Editing a minibinder against a stress-response A/B barrel protein

The target, a stress-response A/B barrel domain-containing protein from Betaproteobacteria (possibly one domain of it): MIHHLVLFRLRPGVAREDARLARVLAQMDELPGRIGLIRGWEHGWNLVADAQAWDYGLHAQFGDRAALEAYFDHPAHLPVLAQWEEIAELAFCDFEE

The starting binder, 77 residues long: SEAERLLEQMERAIRYYKANWEDFDRETKRRLGALIGRYLNMRMARRGGEVEDEEAFEEAARAANEELQRIIEEHLQ

This is the structural model for those sequences.
Amino acid sequence: MIHHLVLFRLRPGVAREDARLARVLAQMDELPGRIGLIRGWEHGWNLVADAQAWDYGLHAQFGDRAALEAYFDHPAHLPVLAQWEEIAELAFCDFEE
Amino acid sequence: SEAERLLEQMERAIRYYKANWEDFDRETKRRLGALIGRYLNMRMARRGGEVEDEEAFEEAARAANEELQRIIEEHLQ
Repeated sequence: MIHHLVLFRLRPGVAREDARLARVLAQMDELPGRIGLIRGWEHGWNLVADAQAWDYGLHAQFGDRAALEAYFDHPAHLPVLAQWEEIAELAFCDFEE
Repeated sequence: SEAERLLEQMERAIRYYKANWEDFDRETKRRLGALIGRYLNMRMARRGGEVEDEEAFEEAARAANEELQRIIEEHLQ
């Protein structure tokens, strides 16, 4: 099982009520129905205030490394990634358990 | 309207890209992803009644459509 962790930090001036954020979150929710490679899909807002904490997190799961790589360049995923990158800084870590 | 015409043209180009997705390298796929994302944002904004400046919307749609057409022309050569 491959675990795909992504952290998002909203750019200065992007409020949680920003229409771009609402749109990208809605599209993000649709990805499991459009990409059969996804085995797990959980995301949400940071709960604990800390100088090092990021604003939002995603945990996705894939059957193997090939599935993760196909997801990364998938035509349904890349538009969502691009929209996120306009409003947030991203960090990620992929690991096998 | 002109906005609808441009969005329909973009939609046709996007269907071509999805049907031929594996022909493109990673860099091109990322460029296409950004353009598809702009298209989806435009569709959602228009559907939700969020378009405040029709002329600015048309200009943005035209620019995105021109980029999509440029990539097709490069691929067909």

The target's site combines a helical stretch bearing R23 and Q27 with a region running from D73 through the H74–P75 loop to helical L78, P79, A82, Q83 and E86. The binder meets it mainly with helix 2, joined by W21 in helix 1 and E50 in a loop. All structures and binding effects here are predictions; none is measured.

Each round edits the reference, the best binder so far, which is initially the starting design. Edited positions always belong to the binder.

Round 1 makes M44W/A45G in helix 2, where M44 rests against target R23 and A45 just grazes it. The pair is predicted to destabilize the complex severely and is dropped. No reliable binding pose emerges. Tryptophan may be too bulky here, and glycine may loosen the helix.

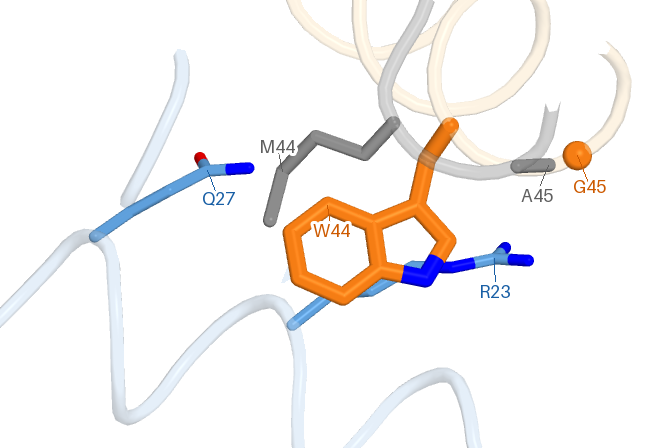
M44W/A45G near target R23 and Q27, with old side chains gray, new ones orange and target residues blue. These views use one predicted model apiece and draw its polar contacts as dashes; the text goes by what most predictions agree on, which may be fewer bonds.

Round 2 tries R26I/K29I/L40E, also in helix 2. R26 forms a salt bridge with target D73, K29 brushes D73 and L78, and L40 lies lightly against Q27, P79 and Q83. Predicted affinity is far lower, so the reference stays. The pose becomes uncertain. Isoleucine cannot keep the salt bridge, and burying a glutamate may add to the cost.

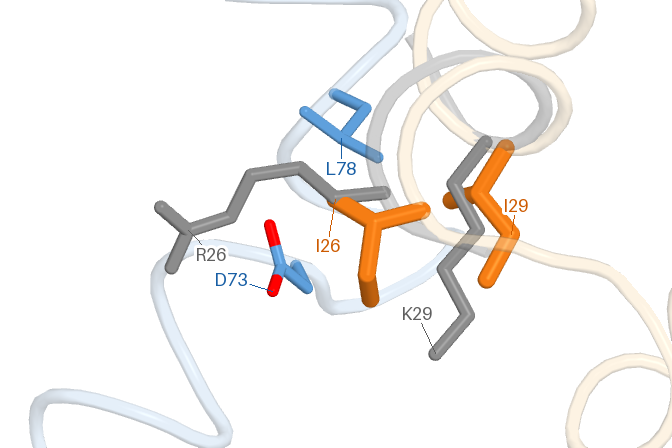
R26I/K29I by target D73 and L78, with the variant laid onto the earlier pose.

In round 3, the edits are K18E/A34V. K18, in helix 1, has no lasting target contact, while A34, in helix 2, only skims target A82. Computed binding goes up, and both edits enter the reference. V34 now nestles against A82, whereas E18 makes no consistent contact. A slightly larger nonpolar group plausibly fills a gap, though the charge reversal could contribute too.

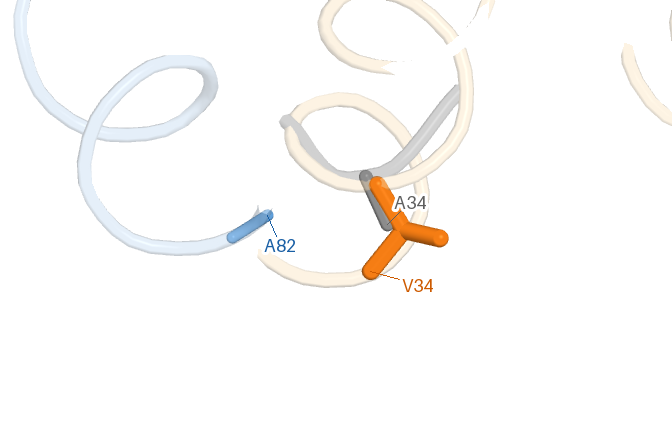
A34V beside target A82.

Round 4 introduces G33L/A45I. In helix 2, G33 sits just within reach of target L78, P79 and A82, and A45 of R23. The combination is expected to hurt badly and is discarded. With no dependable pose, the cause is a guess: these small residues may let the helix approach more closely than branched ones allow.

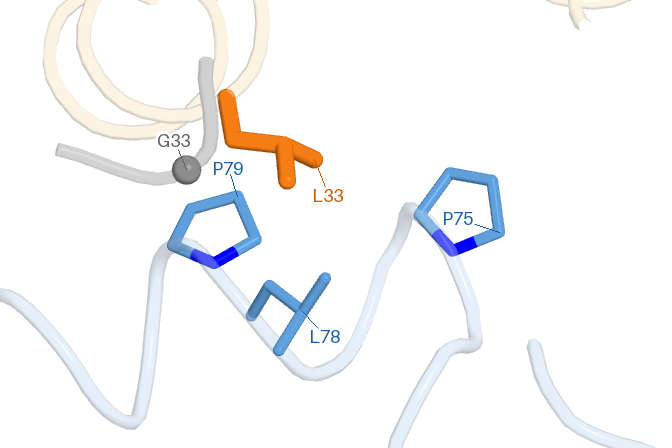
G33L near target P75, L78 and P79.

Round 5 tests W21Y/G37A/N41Q. W21 hydrogen-bonds to the backbone of target D73 and leans on P75 and L78. In helix 2, G37 grazes P79 and Q83, and N41 hydrogen-bonds to R23. Computed binding falls steeply, leaving the reference unchanged.

Y21 contacts target H74 and P75 but loses the backbone bond and L78. A37 presses on P79 and Q83, and Q41 bonds to E86 instead of R23. Binder Y17 gains target P75 and binder E18 pairs with target R34, while binder L40 leaves Q27. This suggests a shifted binder whose new contacts do not repay the lost ones.

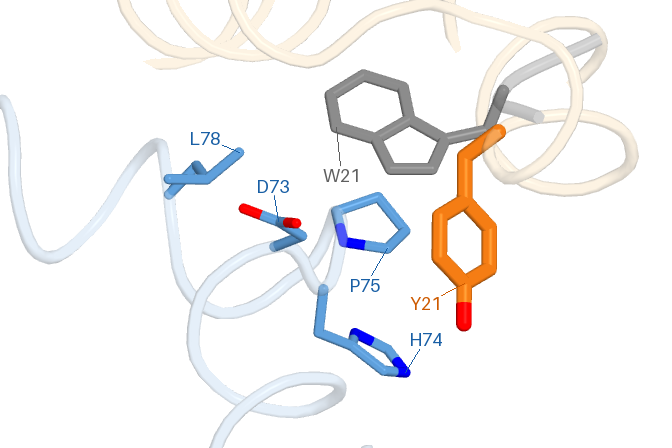
W21Y with target D73, H74, P75 and L78.

Round 6 brings E8D/N41D/F57A. Only N41, hydrogen-bonded to target R23, has a regular contact; E8 in helix 1 and F57 in helix 3 have none. The set is predicted to stabilize the complex and becomes the reference. D41 forms a salt bridge with R23, and binder A45 settles against that arginine. Aspartate adds a complementary charge at asparagine's length, a likely benefit, although the edits are not tested separately.

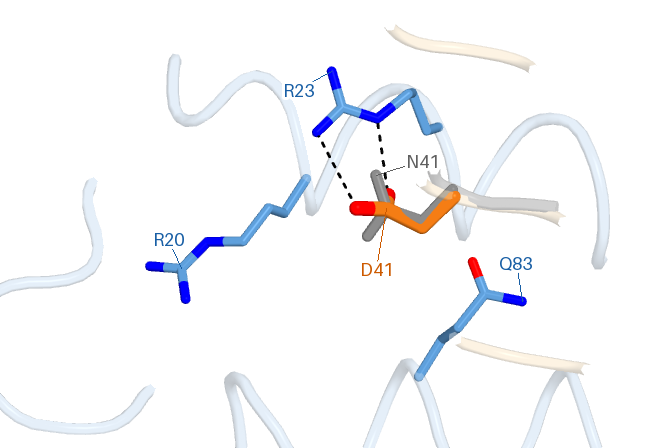
N41D among target R20, R23 and Q83.

Round 7 makes R38Q/A45Q/E50A. R38, in helix 2, forms a salt bridge with target E86, while A45 rests on R23 and E50 pairs with its charge. Predicted affinity drops sharply, and the edits are set aside. The binder has no well-defined placement, plausibly because it gives up charge pairing on both sides of the site.

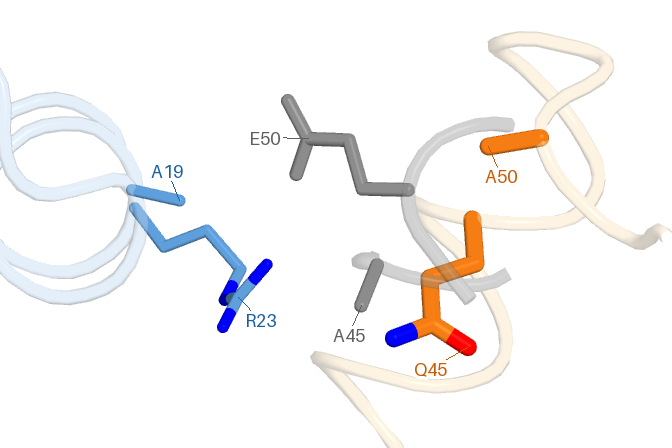
A45Q/E50A near target A19 and R23.

For round 8, the edits are W21I/G37T/A45Y. W21 holds the backbone of target D73 and lies against H74, P75 and L78. The backbone of G37 hydrogen-bonds to Q83, and A45 touches R23. These changes are expected to hurt greatly and are not kept. No trustworthy pose results. Isoleucine lacks tryptophan's broad ring and hydrogen-bond donor, and the other edits may crowd close contacts.

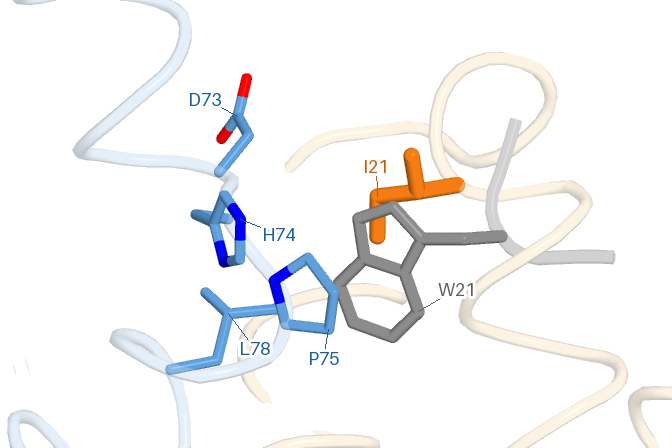
W21I with target D73, H74, P75 and L78.

Round 9 tries M44Y/A45L, where M44 spans target R23 and Q27 and A45 abuts R23. Computed binding goes far down, so the reference holds. Y44 keeps R23 but not Q27, and L45 has no persistent contact. Binder D41 comes to rest against R23, but binder V34 loses A82 and binder E50 loses its salt bridge. The larger side chains may dislodge helix 2.

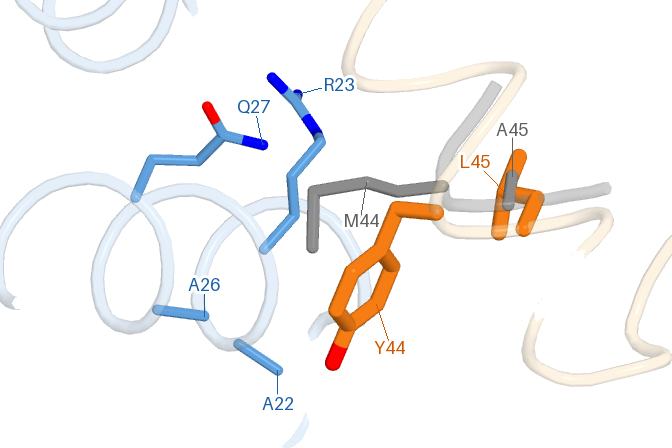
M44Y/A45L facing target A22, R23, A26 and Q27.

Round 10 combines K29F/G33S/E50V. K29 brushes target D73 and L78, G33 skims L78, P79 and A82, and E50 forms a salt bridge with R23. The result is a much lower predicted affinity, and nothing carries forward. The pose is unresolved. Valine cannot pair with arginine, and even serine may be too large at position 33.

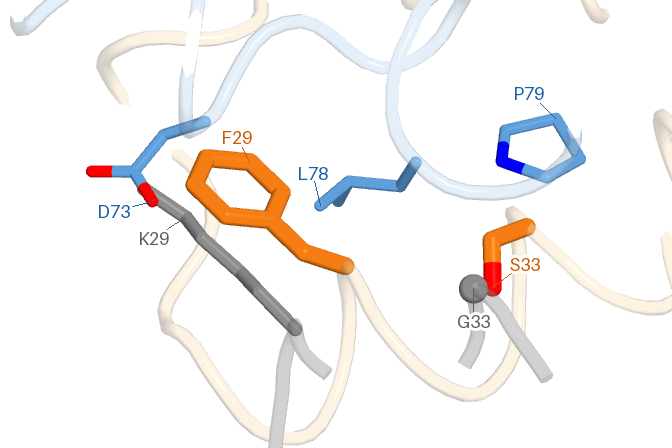
G33S/K29F near target D73, L78 and P79.

Round 11 makes A45R/E50K at two positions that meet target R23, A45 by nonpolar contact and E50 by a salt bridge. This is predicted to destabilize the complex strongly and is dropped. No clear pose forms, and repulsion is a reasonable explanation, since both edits put positive charge beside the arginine.

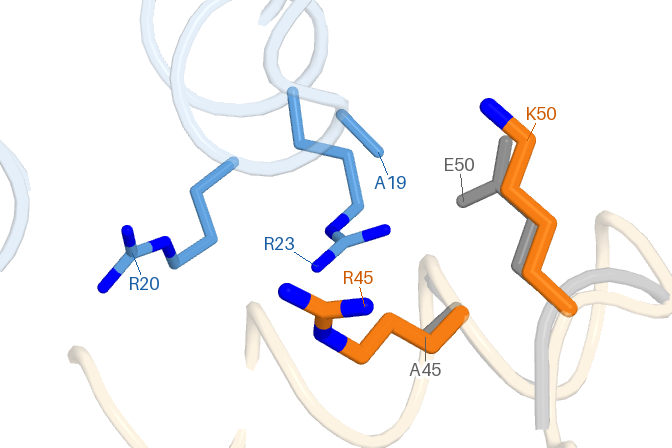
A45R/E50K by target A19, R20 and R23, with the variant laid onto the earlier pose.

Round 12 tests Y17L/R47E, in helices 1 and 2 respectively. Neither original residue stays in touch with the target. Predicted affinity is higher, and the reference takes both edits. The new residues make no lasting target contact either, so contacts do not explain the gain; an effect on the binder's fold or overall charge is possible.

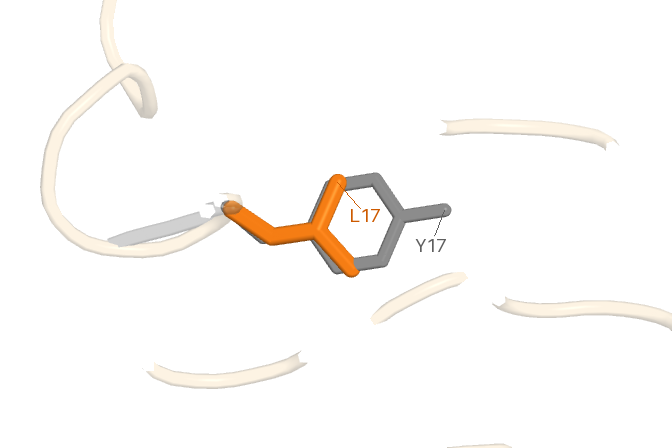
Y17L, with no target residue close enough to draw.

Round 13 introduces I36L/L40F in helix 2, where I36 lies against target P79 and L40 against Q27. Computed binding goes down by a wide margin, and the reference stands. L36 still touches P79, while F40 keeps Q27 and also reaches P79. The contacts do not account for the loss, though the new shapes may fit less well.

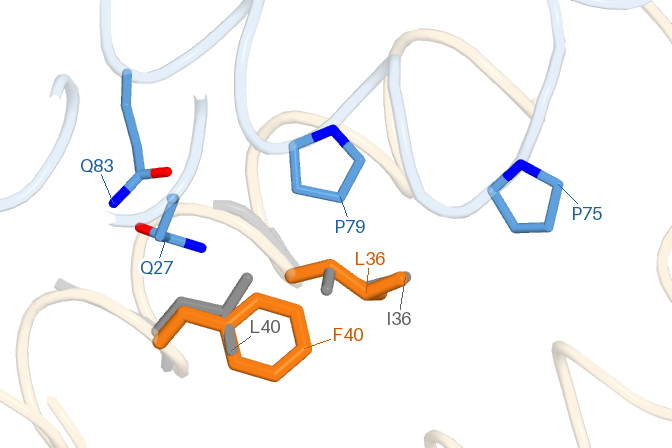
L40F/I36L with target Q27, P75, P79 and Q83.

In round 14, R26P/A45G replaces the binder's salt-bridge partner for target D73 and the alanine resting on R23. The edits are expected to hurt considerably and are discarded. Neither new residue holds a target contact. Binder M44 loses Q27 and binder E50 its bridge to R23. Binder E18 and K29 gain P75 and D73 respectively, but binder E22 now lies near the like-charged D73. Proline and glycine both disfavor helices, so helix 2 may be distorted as well.

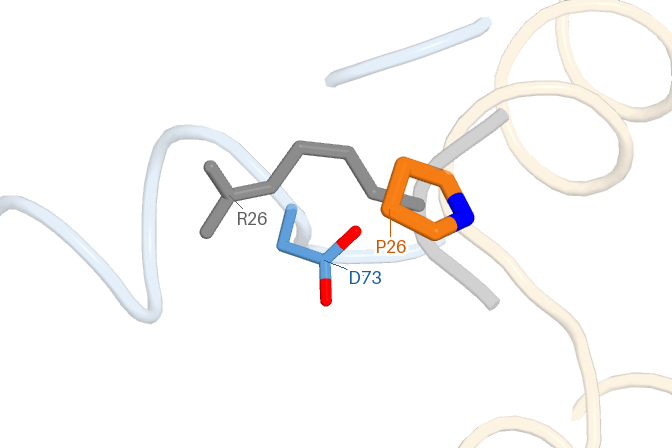
R26P beside target D73.

Round 15 tries K29W/G33Y/D41E. K29 lightly meets target D73 and L78, G33 grazes L78, P79 and A82, and D41 forms a salt bridge with R23. Predicted affinity is much lower, so the reference remains. The binder cannot be placed reliably. Glutamate preserves the charge, which makes the aromatic rings the likelier problem, though its extra length may matter.

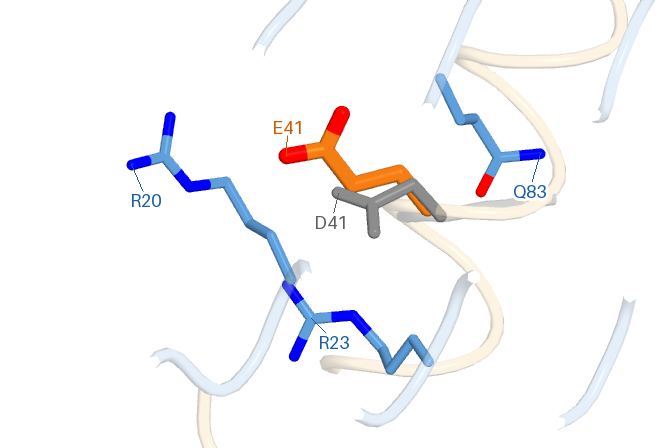
D41E by target R20, R23 and Q83, with the variant laid onto the earlier pose.

Round 16 makes K29F/G33I, at the binder's glancing contacts with target D73, L78, P79 and A82. The pair is predicted to destabilize the complex greatly and is not adopted. Again no convincing pose appears. Crowding at position 33 would fit every substitution tried there, but removing a lysine near D73 could also contribute.

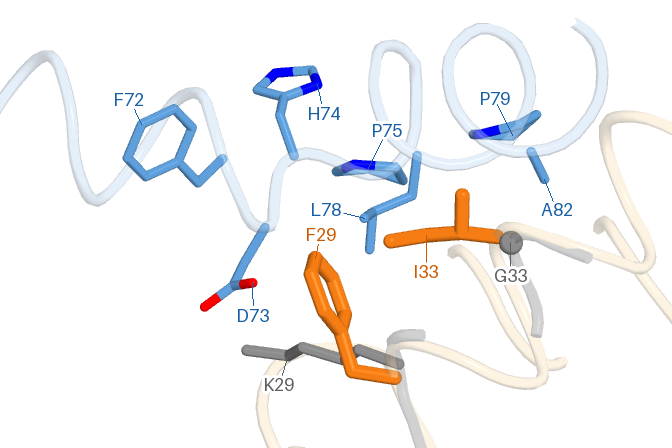
K29F/G33I near target D73, P75, L78, P79 and A82, with the variant laid onto the earlier pose.

Round 17 pairs I36L, at the contact with target P79, with E50K, at the salt bridge to R23. Computed binding drops heavily, and the reference is retained. The pose is indeterminate. Lysine probably repels R23, but I36L also appears in round 13 and cannot be assumed harmless.

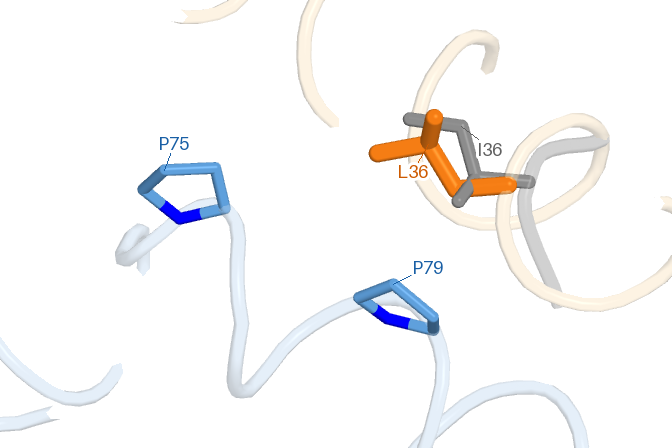
I36L beside target P75 and P79.

The best design is the round 12 reference, carrying E8D/Y17L/K18E/A34V/N41D/R47E/F57A. Its interface is modelled with confidence, and its predicted affinity is far higher than the starting design's.

Its sequence: SEAERLLDQMERAIRYLEANWEDFDRETKRRLGVLIGRYLDMRMAREGGEVEDEEAAEEAARAANEELQRIIEEHLQ

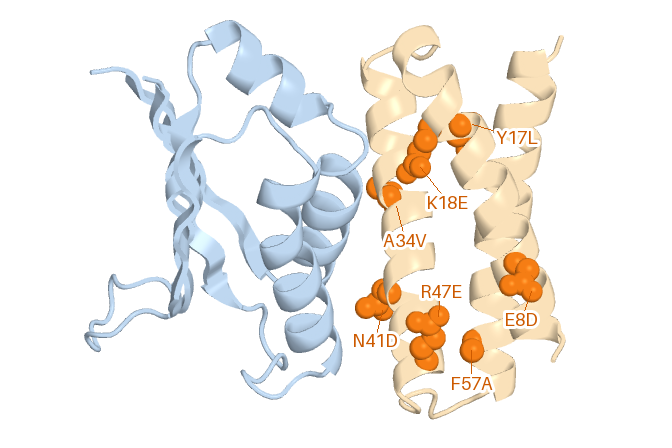
The final complex, with the target pale blue, the binder pale orange and side chains that differ from the start as orange spheres.

The predictions favor a binder that complements this target's charges and fits closely between them. Around target R23, they favor acidic side chains at binder positions 41 and 50, with aspartate at 41, alongside flexible M44 and small A45. At the other end, binder R26 pairs with target D73, while binder W21 bonds to that residue's backbone and covers H74, P75 and L78. In between, moderate-sized nonpolar side chains suit the surface: binder V34 on target A82, I36 on P79 and L40 on Q27.

The predictions argue against positive charge near target R23, giving up salt bridges, replacing the binder's glycines at 33 and 37, aromatic rings at 29, 40 or 44, and proline or added glycine in helix 2. Because every round changes several residues, these preferences are inferences from combinations, firmest where a pattern recurs.